Replacements at the interface of a 90-residue minibinder and a HEAT repeat protein

The target was a HEAT repeat domain-containing protein, and the sequence used may cover only one domain of it. HEAT repeats are pairs of helices that stack side by side into extended scaffolds.

Target sequence: MHTPADHLELARTENDGRVLHRLVRSPYPFVWQALAANPHTPPAALLELSAARDSAWNDNRLLRLLAEHPRADRTVLRAVLDATAAVLAEGERPYAAVLALAGREELEAGEVERLGTLRGASARLRGLLARRLDSRAPDRA

The site combined a greasy surface with scattered charges. Pro4, Ala5, Leu8, Pro29 and Phe30 lay on target helices, with Pro27 and Tyr28 in an adjoining loop. Trp57 stood out as a broad aromatic surface, close to Asn58 and the basic Arg61. Asp6, Asp54 and Glu92 supplied negative charge.

The binder was a helical minibinder of 90 residues.

Starting binder sequence: SEEEKKKISKVIKRIFKLIKKAQDMDEEEIKKNISKVIKLVKRLMGKDSKALRIVAPQLEELAKSKASKDNMISNLKNILKFLIDFLKAL

A model of the two together, with the target as the first chain:
Amino acid sequence: MHTPADHLELARTENDGRVLHRLVRSPYPFVWQALAANPHTPPAALLELSAARDSAWNDNRLLRLLAEHPRADRTVLRAVLDATAAVLAEGERPYAAVLALAGREELEAGEVERLGTLRGASARLRGLLARRLDSRAPDRA
Amino acid sequence: SEEEKKKISKVIKRIFKLIKKAQDMDEEEIKKNISKVIKLVKRLMGKDSKALRIVAPQLEELAKSKASKDNMISNLKNILKFLIDFLKAL
């Protein structure tokens, strides 16, 4: 079966990382989102997905899912941060992705805080971001 | 099946017409027309209708979204491409 529906079903249910990685080449944003939501998707595939682009709405959803992914390592999270910054710089408002990144301790607080300085970032976002960053493990020293 | 192909073709034609007209619509008008497409999809959808069962919730999410006009049109095009590619694979 080689229909686009087969791609989506595999993205949702497959646990073999090699199969999931091949599905990154699917041209459908909802398959990318299913891959980013599948906990078995390997970091190499997540990294490739961080570069996938469609529209601000789909890109924002994908970036949030990647930022929240349990297998997203520092390399993946850095790529998601950079992609989110690019979207903000264009004047878009990927706030779910920004706030998801703020919850990831693999990223330095300063790296994430800089997102608040970009064109798309409102004062409300900066406030939410500051609160999220302040709530990160403040006693880990 | 031949019946499934006819159903998918009907939905393809309706979405294509919406995309063509959407340039002249505001966001509320586009959402109203997406709702009409959803009604068509649900009327045609049976338990065997894999493609229509996938696109119905995507259309519903789009109709309820705060997406801009351009984002709505882009997502309608994505759904159209999915349906066309599914039809080709049958």
């Amino acid at each position: 079966m080689h229909t686009p529906a087969d791609h989506l079903e595999l993205a949702r249910t497959e646990n073999d990382g090699r199969v999931l990685h091949r599905l990154v080449r699917s041209p459908y944003p909802f398959v990318w989102q299913a891959l980013a939501a599948n906990p078995h998707t390997p970091p190499a595939a997540l990294l490739e997905l961080s570069a996938a682009r469609d529209s601000a709405w789909n890109d924002n959803r994908l970036l949030r899912l990647l930022a929240e992914h349990p297998r997203a390592d520092r390399t993946v999270l850095r790529a998601v941060l950079d992609a989110t910054a690019a979207v903000l710089a264009e004047g878009e408002r990927p706030y779910a992705a920004v706030l998801a990144l703020a919850g990831r301790e693999e990223l330095e607080a300063g790296e994430v805080e800089r997102l608040g300085t970009l064109r798309g970032a409102s004062a409300r976002l900066r406030g939410l971001l500051a609160r999220r960053l302040d709530s990160r493990a403040p006693d880990r020293a | 099946s031949e019946e499934e192909k006819k159903k998918i073709s009907k939905v393809i034609k309706r979405i294509f017409k919406l995309i063509k007209k959407a340039q002249d619509m505001d966001e509320e008008e586009i959402k109203k027309n997406i709702s009409k497409v959803i009604k068509l999809v649900k009327r045609l959808m049976g338990k065997d209708s894999k493609a229509l069962r996938i696109v119905a919730p995507q259309l519903e999410e789009l109709a309820k979204s705060k997406a801009s006009k351009d984002n709505m049109i882009s997502n309608l095009k994505n759904i159209l491409k999915f349906l066309i590619d599914f039809l080709k694979a049958l």

It met the target through its third and fourth helices and the loop between them. On helix 3, Ile54 lay against the target's Ala5 and Leu8, Gln58 against Phe30, and Glu61 formed a salt bridge with Arg61. Ser65 and Ala67 in the loop, and Asn71 on helix 4, touched Trp57. Farther along helix 4, Asn75 and Asn78 hydrogen-bonded to Asn58 and Asp54, Lys81 covered Pro27 and Tyr28, and Phe82, Asp85, Phe86 and Ala89 completed the contact around Thr3, Pro4, Ala5, Tyr28 and Phe30.

Structures and binding effects alike were computed; plausible as they may be, they are not measurements. Each round below was compared with the best design so far, called the reference.

1. Round 1 combined Q58N on helix 3 with D85Y on helix 4. The pair was predicted to destabilize the complex strongly, and the reference was kept. In the reference, Gln58 lay against the target's Phe30, while Asp85 hydrogen-bonded to Tyr28 and rested on it. The model could not place the new side chains reliably, so their contacts are unknown. One possible cause is that Tyr85 replaced a small charged group with a bulky ring.

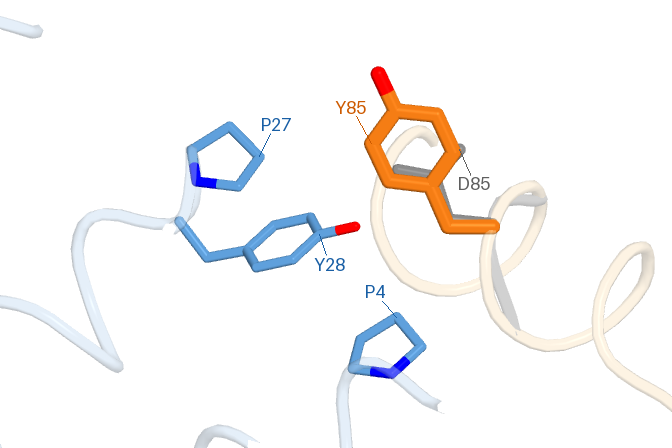
The D85Y replacement, new side chain in orange and old one in gray, laid onto the earlier design's pose beside the target's Pro4, Pro27 and Tyr28 in blue. Here and below, any dashes link polar atoms that lie close in one sampled model; the discussion ignores those that don't recur across predictions.

2. Round 2 made one replacement, N71D, near the start of helix 4. It was computed to be favorable by a plain margin, and Asp71 was carried forward into a new reference. Asn71 had rested on the target's Trp57. Asp71 instead touched Ser55 and hydrogen-bonded through its side chain to the backbone of Trp57, while the binder's Asn75 gained a hydrogen bond to Ser55. The negative charge of Asp probably strengthened the polar contact here.

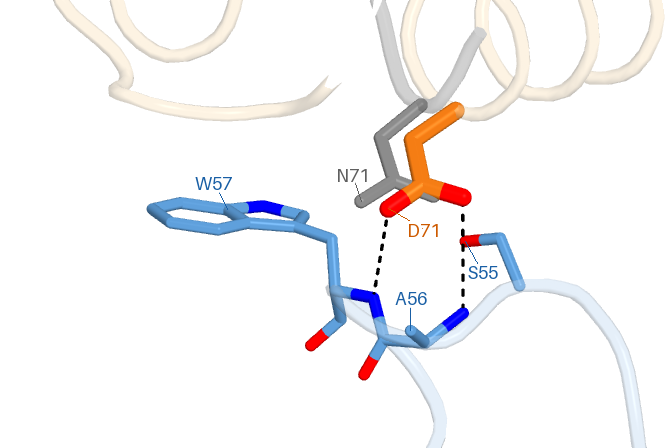
The N71D replacement beside the target's Ser55, Ala56 and Trp57.

3. Round 3 paired D71F with A89Y, the latter near the end of helix 4. Together they were predicted to destabilize the complex strongly, leaving the reference unchanged. Asp71 had held the backbone of the target's Trp57, and Ala89 had made a small contact with Thr3. Neither new ring could be positioned with confidence. Phe71 has no side-chain group able to hydrogen-bond, which may have contributed, but this round could not separate it from Tyr89.

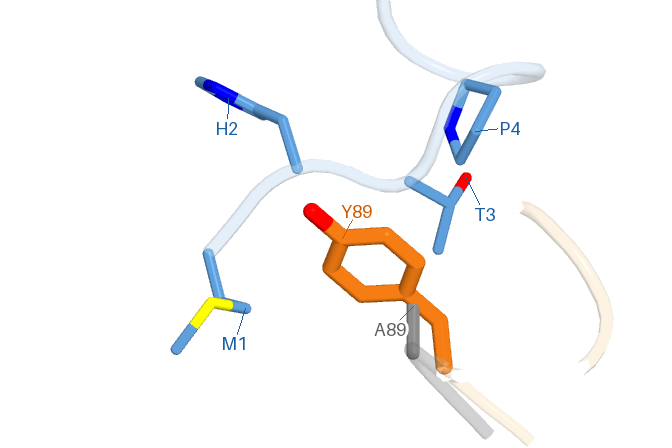
The A89Y replacement beside the target's Met1, His2, Thr3 and Pro4.

4. Round 4 brought together K50Y on helix 3 and F82W and A89G on helix 4. The combination was computed to be strongly unfavorable, and the reference stood. Lys50 had made only a marginal contact with the target's Ala5, and Ala89 a modest one with Thr3. Phe82 was far more engaged, lying among Pro4, Ala5, Tyr28 and Phe30. No dependable arrangement emerged for the variant. Trp is larger than Phe and may have been too big for that pocket, though the other two replacements could also have mattered.

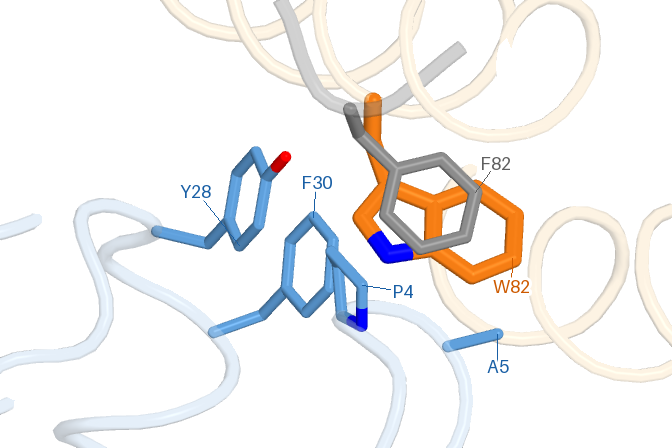
The F82W replacement beside the target's Pro4, Ala5, Tyr28 and Phe30.

5. Round 5 joined E61L on helix 3 to F82Y on helix 4. The pair was predicted to destabilize the complex, by a plain rather than large margin, and was not adopted. Glu61 had formed a salt bridge with the target's Arg61; Leu61 only grazed Arg61 and Trp57. Tyr82 kept Pro4, Tyr28 and Phe30 but gave up Ala5, and the binder's Asp71 no longer touched Ser55. The likeliest single loss was charge pairing, since Leu has none to offer Arg61.

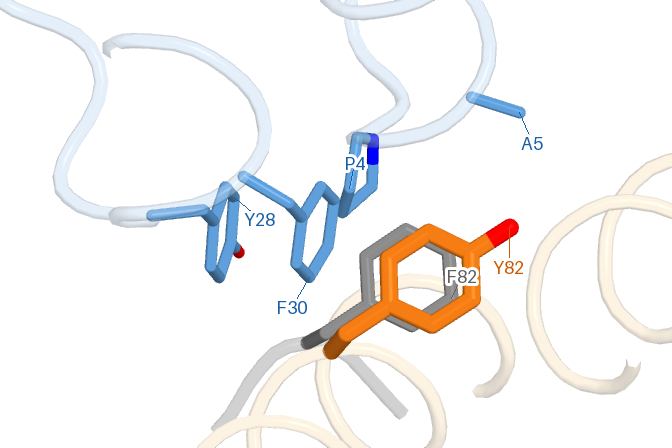
The F82Y replacement beside the target's Pro4, Ala5, Tyr28 and Phe30.

6. Round 6 tested K66M in the loop with D71I and K81W on helix 4. As a set they were computed to be strongly unfavorable, so the reference remained in place. Lys66 had no lasting contact with the target. Asp71 held the backbone of Trp57, and Lys81 lay over Pro27 and Tyr28. The variant's contacts could not be read with any confidence. Ile71, being greasy and uncharged, could not replace the hydrogen bond of Asp71, which is a plausible part of the cost.

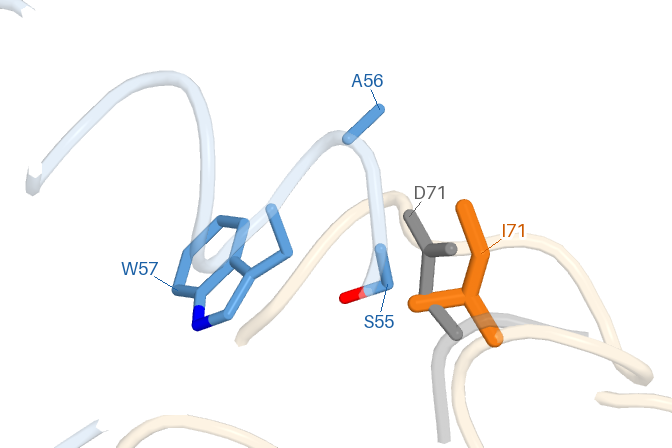
The D71I replacement beside the target's Ser55, Ala56 and Trp57.

7. Round 7 combined K66E in the loop with S74F and K81M on helix 4. This trio was predicted to destabilize the complex strongly and was set aside. Lys66 was again without a steady partner, Ser74 brushed the target's Asp54 and Ser55, and Lys81 covered Pro27 and Tyr28. The model gave no trustworthy placement for the replacements. Phe74 would have put a large greasy ring near a polar, partly charged spot, a possible but unproven reason.

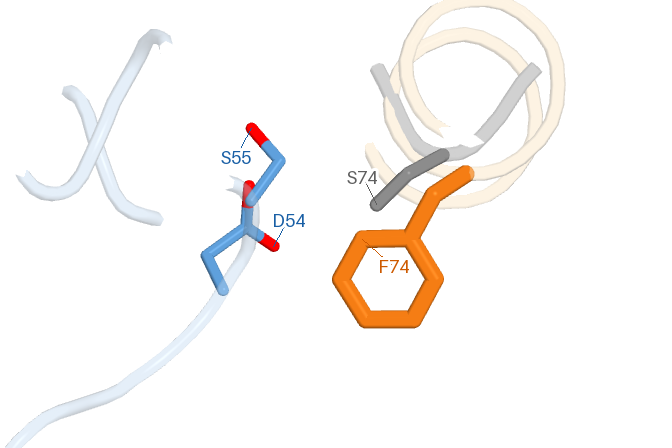
The S74F replacement beside the target's Asp54 and Ser55.

8. Round 8 made I54V and E61D on helix 3 together with A67E in the loop. The set was computed to be unfavorable by a plain margin, and the reference did not change. Val54 kept the target's Leu8 but lost Ala5, as might be expected of a smaller side chain. Asp61 only just reached Arg61, where Glu61 had made a salt bridge. Glu67 still lay on Trp57, but the binder's Asn75 lost its hydrogen bond to Ser55. The three effects cannot be separated.

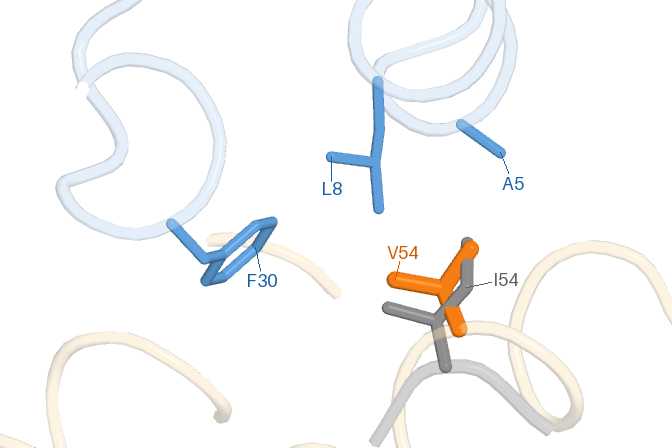
The I54V replacement beside the target's Ala5, Leu8 and Phe30.

9. Round 9 placed S74A and D85F together on helix 4. Their joint effect was predicted to be strongly destabilizing, and neither was kept. Ser74 had made slight contact with the target's Asp54 and Ser55, whereas Asp85 had hydrogen-bonded to Tyr28. The resulting interface could not be modelled reliably. Phe85 cannot form a side-chain hydrogen bond, so the loss of that link to Tyr28 is a reasonable suspect.

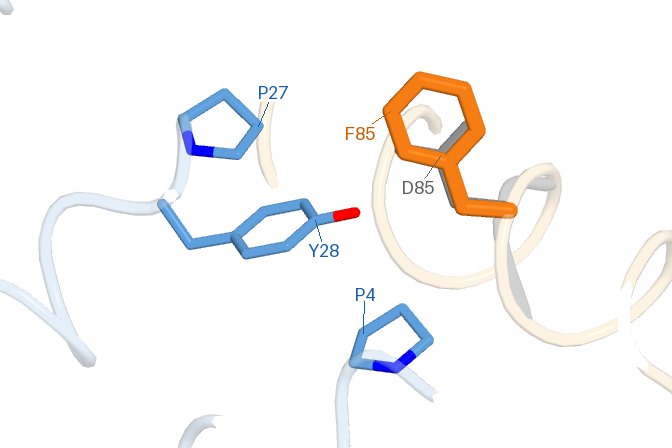
The D85F replacement, laid onto the earlier design's pose, beside the target's Pro4, Pro27 and Tyr28.

10. Round 10 paired A67V in the loop with F82M on helix 4. The two were computed to be strongly unfavorable in combination, and the reference carried on. Ala67 had touched the target's Trp57, and Phe82 had filled the space among Pro4, Ala5, Tyr28 and Phe30. Where the new side chains would sit remained unclear. Met is greasy but not aromatic, so it may have been a poorer partner for Tyr28 and Phe30.

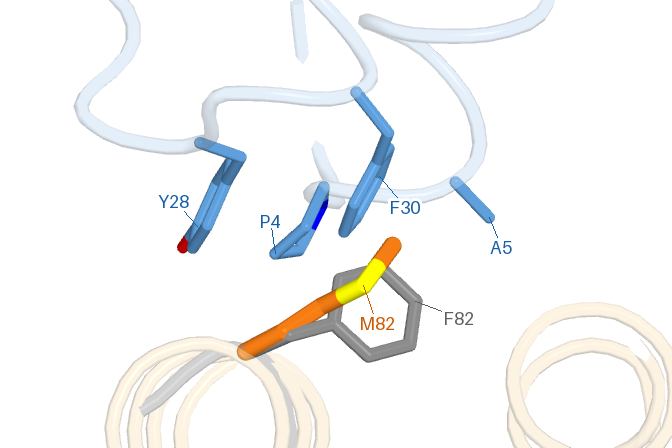
The F82M replacement, laid onto the earlier design's pose, beside the target's Pro4, Ala5, Tyr28 and Phe30.

11. Round 11 introduced K66Y in the loop with D71S and F82V on helix 4. Together they were predicted to destabilize the complex strongly, and the reference was retained. Two established contacts were altered at once: the hydrogen bond from Asp71 to the backbone of the target's Trp57, and the broad contact of Phe82 with Pro4, Ala5, Tyr28 and Phe30. No firm pose was available to show what replaced them. Val82 is much smaller than Phe, which probably left that greasy surface less well covered.

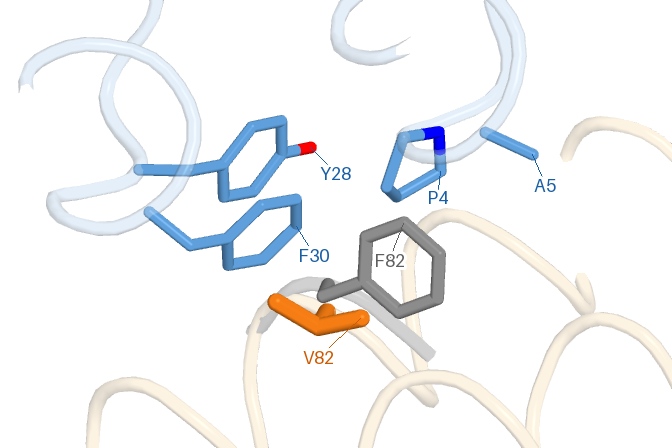
The F82V replacement beside the target's Pro4, Ala5, Tyr28 and Phe30.

12. Round 12 coupled S65L in the loop with D71H on helix 4. This pair, too, was computed to be strongly unfavorable and went no further. Ser65 had touched the target's Trp57, close to where Asp71 bonded to that residue's backbone. The predicted placement was too uncertain to list new contacts. His71 lacks the negative charge of Asp, a possible factor, but Leu65 was changed at the same time.

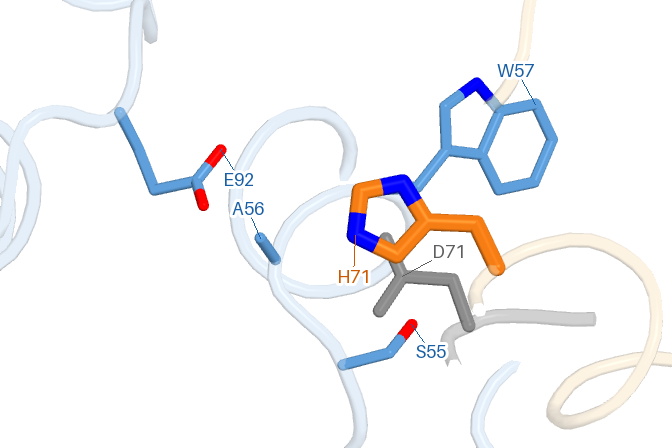
The D71H replacement beside the target's Ser55, Ala56, Trp57 and Glu92.

13. Round 13 returned to D71F, this time alone. It was predicted to destabilize the complex strongly, and Asp71 stayed in the reference. This isolated the replacement from the A89Y of round 3 and showed that it was costly by itself. Phe71 could not be placed confidently near the target's Ser55 and Trp57. The probable loss was the side-chain hydrogen bond to the backbone of Trp57, which Phe cannot make.

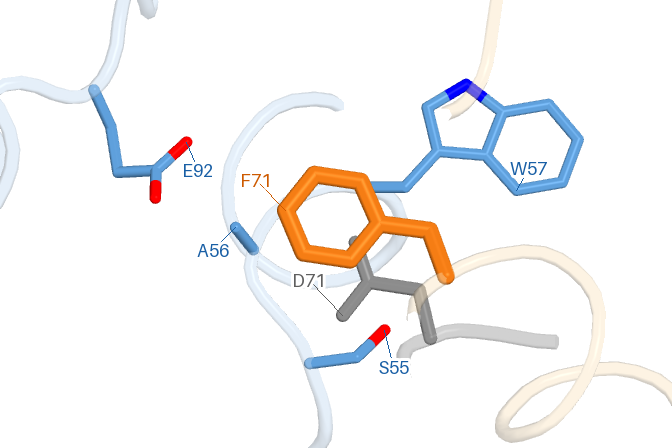
The D71F replacement beside the target's Ser55, Ala56, Trp57 and Glu92.

14. Round 14 paired E61D on helix 3 with D70K at the start of helix 4. The pair was computed to be favorable by a plain margin, and both replacements entered the reference. Asp61 kept the salt bridge with the target's Arg61 and also touched Trp57, unlike in round 8, where the same residue barely met Arg61. Lys70, like Asp70 before it, had no steady contact. The retained opposite charge at position 61 fits the result, but the gain cannot be assigned to either replacement.

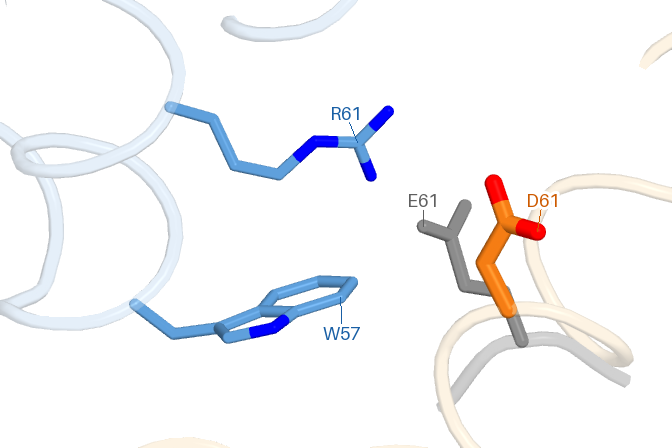
The E61D replacement beside the target's Trp57 and Arg61.

15. Round 15 combined M25G, in a loop far from the contacts, with M72Q and N75H on helix 4. The set was predicted to stabilize the complex strongly, and all three were carried forward. Residues 25 and 72 had no steady target contact before or after. His75 kept the hydrogen bond to the target's Asn58 and the contact with Trp57, but gave up the bond to Ser55. An aromatic, polar His may suit Trp57 and Asn58 together; even so, the contacts do not explain so large a gain.

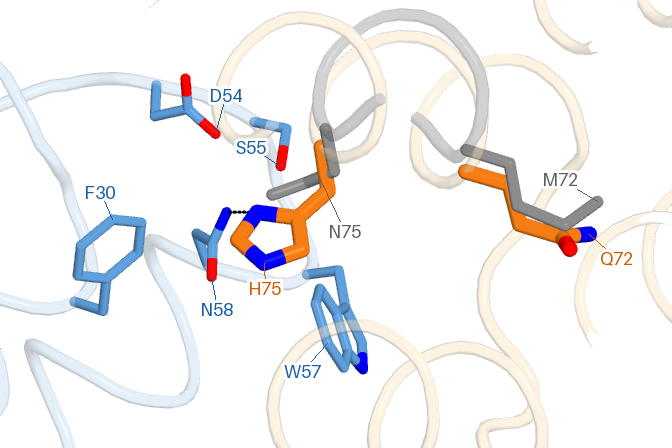
The N75H and M72Q replacements beside the target's Phe30, Asp54, Ser55, Trp57 and Asn58.

16. Round 16 made Q58R on helix 3 with K70W and S74E on helix 4. As a group they were computed to be strongly unfavorable, and the reference held. By now Lys70 was modelled in a salt bridge with the target's Glu92, Gln58 still lay on Phe30, and Ser74 remained marginal. The variant yielded no reliable contacts. Trp70 is uncharged and could not have preserved the pairing with Glu92, one likely cost among three changes.

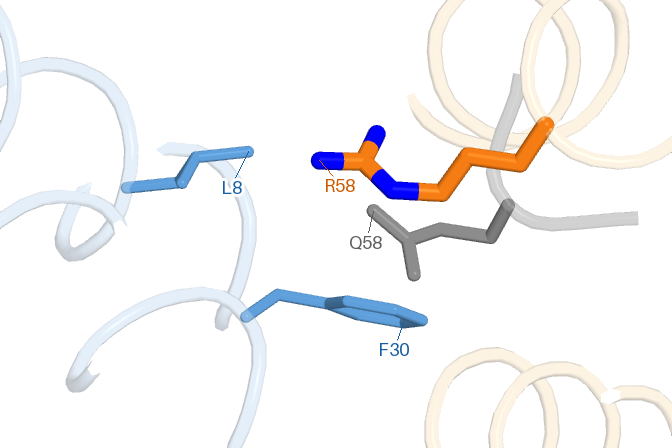
The Q58R replacement beside the target's Leu8 and Phe30.

17. Round 17 joined D61S on helix 3 to A67I in the loop. The two were predicted to destabilize the complex strongly, and the reference was unaltered. Ser61 and Ile67 both still touched the target's Trp57, but the salt bridge to Arg61 was gone, as expected for an uncharged Ser. Elsewhere, the binder's Lys50 lost its salt bridge with Asp6, and Asp71 lost its contact with Trp57 and its hydrogen bond to that residue's backbone.

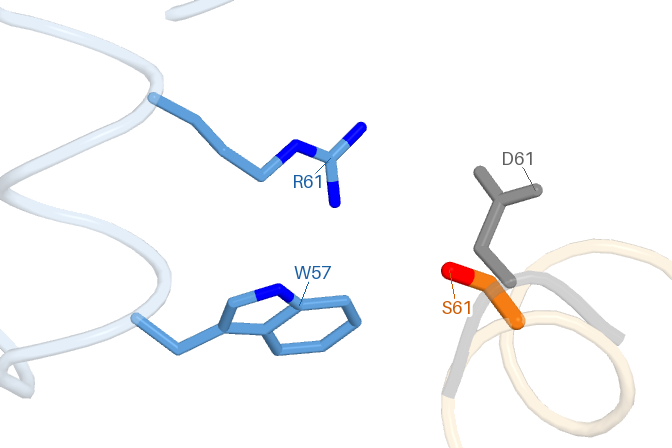
The D61S replacement beside the target's Trp57 and Arg61.

18. Round 18 placed N78K and F86L together on helix 4. The pair was computed to be unfavorable by a plain margin, and was not carried forward. Lys78 stayed on the target's Pro29 and exchanged a hydrogen bond with Asp54 for a salt bridge, which alone would not suggest a penalty. Leu86 kept Thr3 and Pro4 but lost Ala5. The smaller, non-aromatic Leu may have cost more than the new charge pair returned.

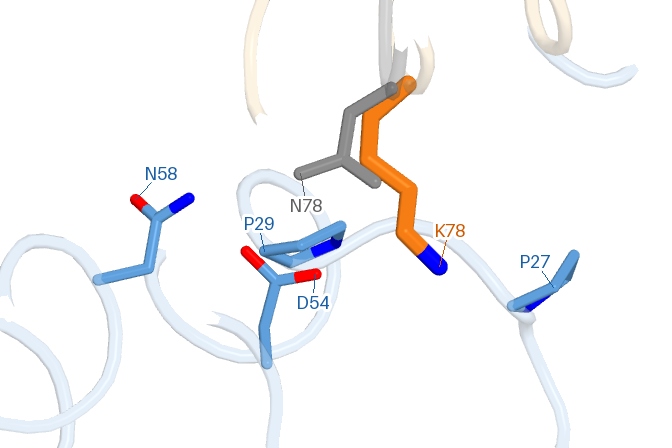
The N78K replacement beside the target's Pro27, Pro29, Asp54 and Asn58.

The overall best was therefore the reference set in round 15. It carried M25G, E61D, D70K, N71D, M72Q and N75H, and was predicted to bind far better than the starting design.

Final binder sequence: SEEEKKKISKVIKRIFKLIKKAQDGDEEEIKKNISKVIKLVKRLMGKDSKALRIVAPQLEDLAKSKASKKDQISHLKNILKFLIDFLKAL

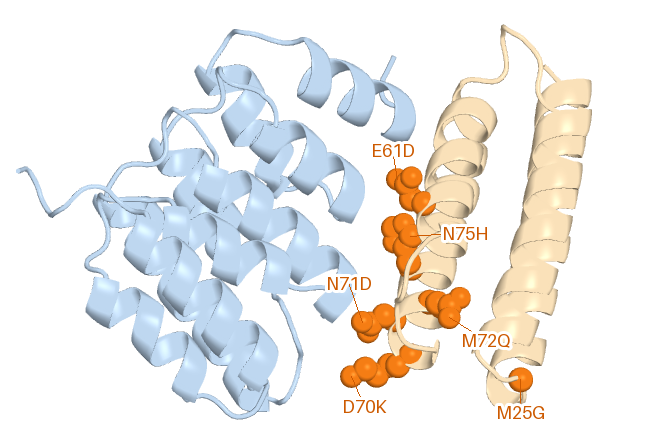
The whole final complex, with the target in pale blue, the binder in pale orange and the side chains that differ from the start as orange spheres.

What this target wants from a binder, as far as the predictions go, is a greasy, partly aromatic face framed by well-matched polar groups. Position 71 gave the clearest lesson. Asp was favored over Asn there, and Phe was strongly disfavored even alone; Ile, Ser and His fared badly too, though always in company. A negatively charged side chain that can bond to the backbone of Trp57 appears to suit this spot, even with the target's Glu92 nearby.

Position 82 calls for a large greasy side chain against Pro4, Ala5, Tyr28 and Phe30. Phe was kept over Trp, Tyr, Met and Val, each tested alongside other changes. Phe86 and Ile54 extend this greasy contact, and trimming either coincided with a loss of Ala5.

Charge should be matched to the target. An acid at position 61 pairs with Arg61, while Leu and Ser abandon that pairing; Asp appeared in both a favorable and an unfavorable set, so its advantage over Glu is unsettled. Lys70 and Lys50 can answer Glu92 and Asp6. Asp85 is best left able to hydrogen-bond to Tyr28, since sets containing Tyr or Phe there scored poorly.

At position 75, His can serve Trp57 and Asn58 together, though its share of the gain in round 15 is unknown. The predictions also favor keeping Gln58 on Phe30, Asn78 by Pro29 and Asp54, Lys81 over Pro27 and Tyr28, and small residues at 65, 67, 74 and 89, with the caution that none of these was tested alone. What to avoid, above all, is a greasy side chain where a polar one already holds the target.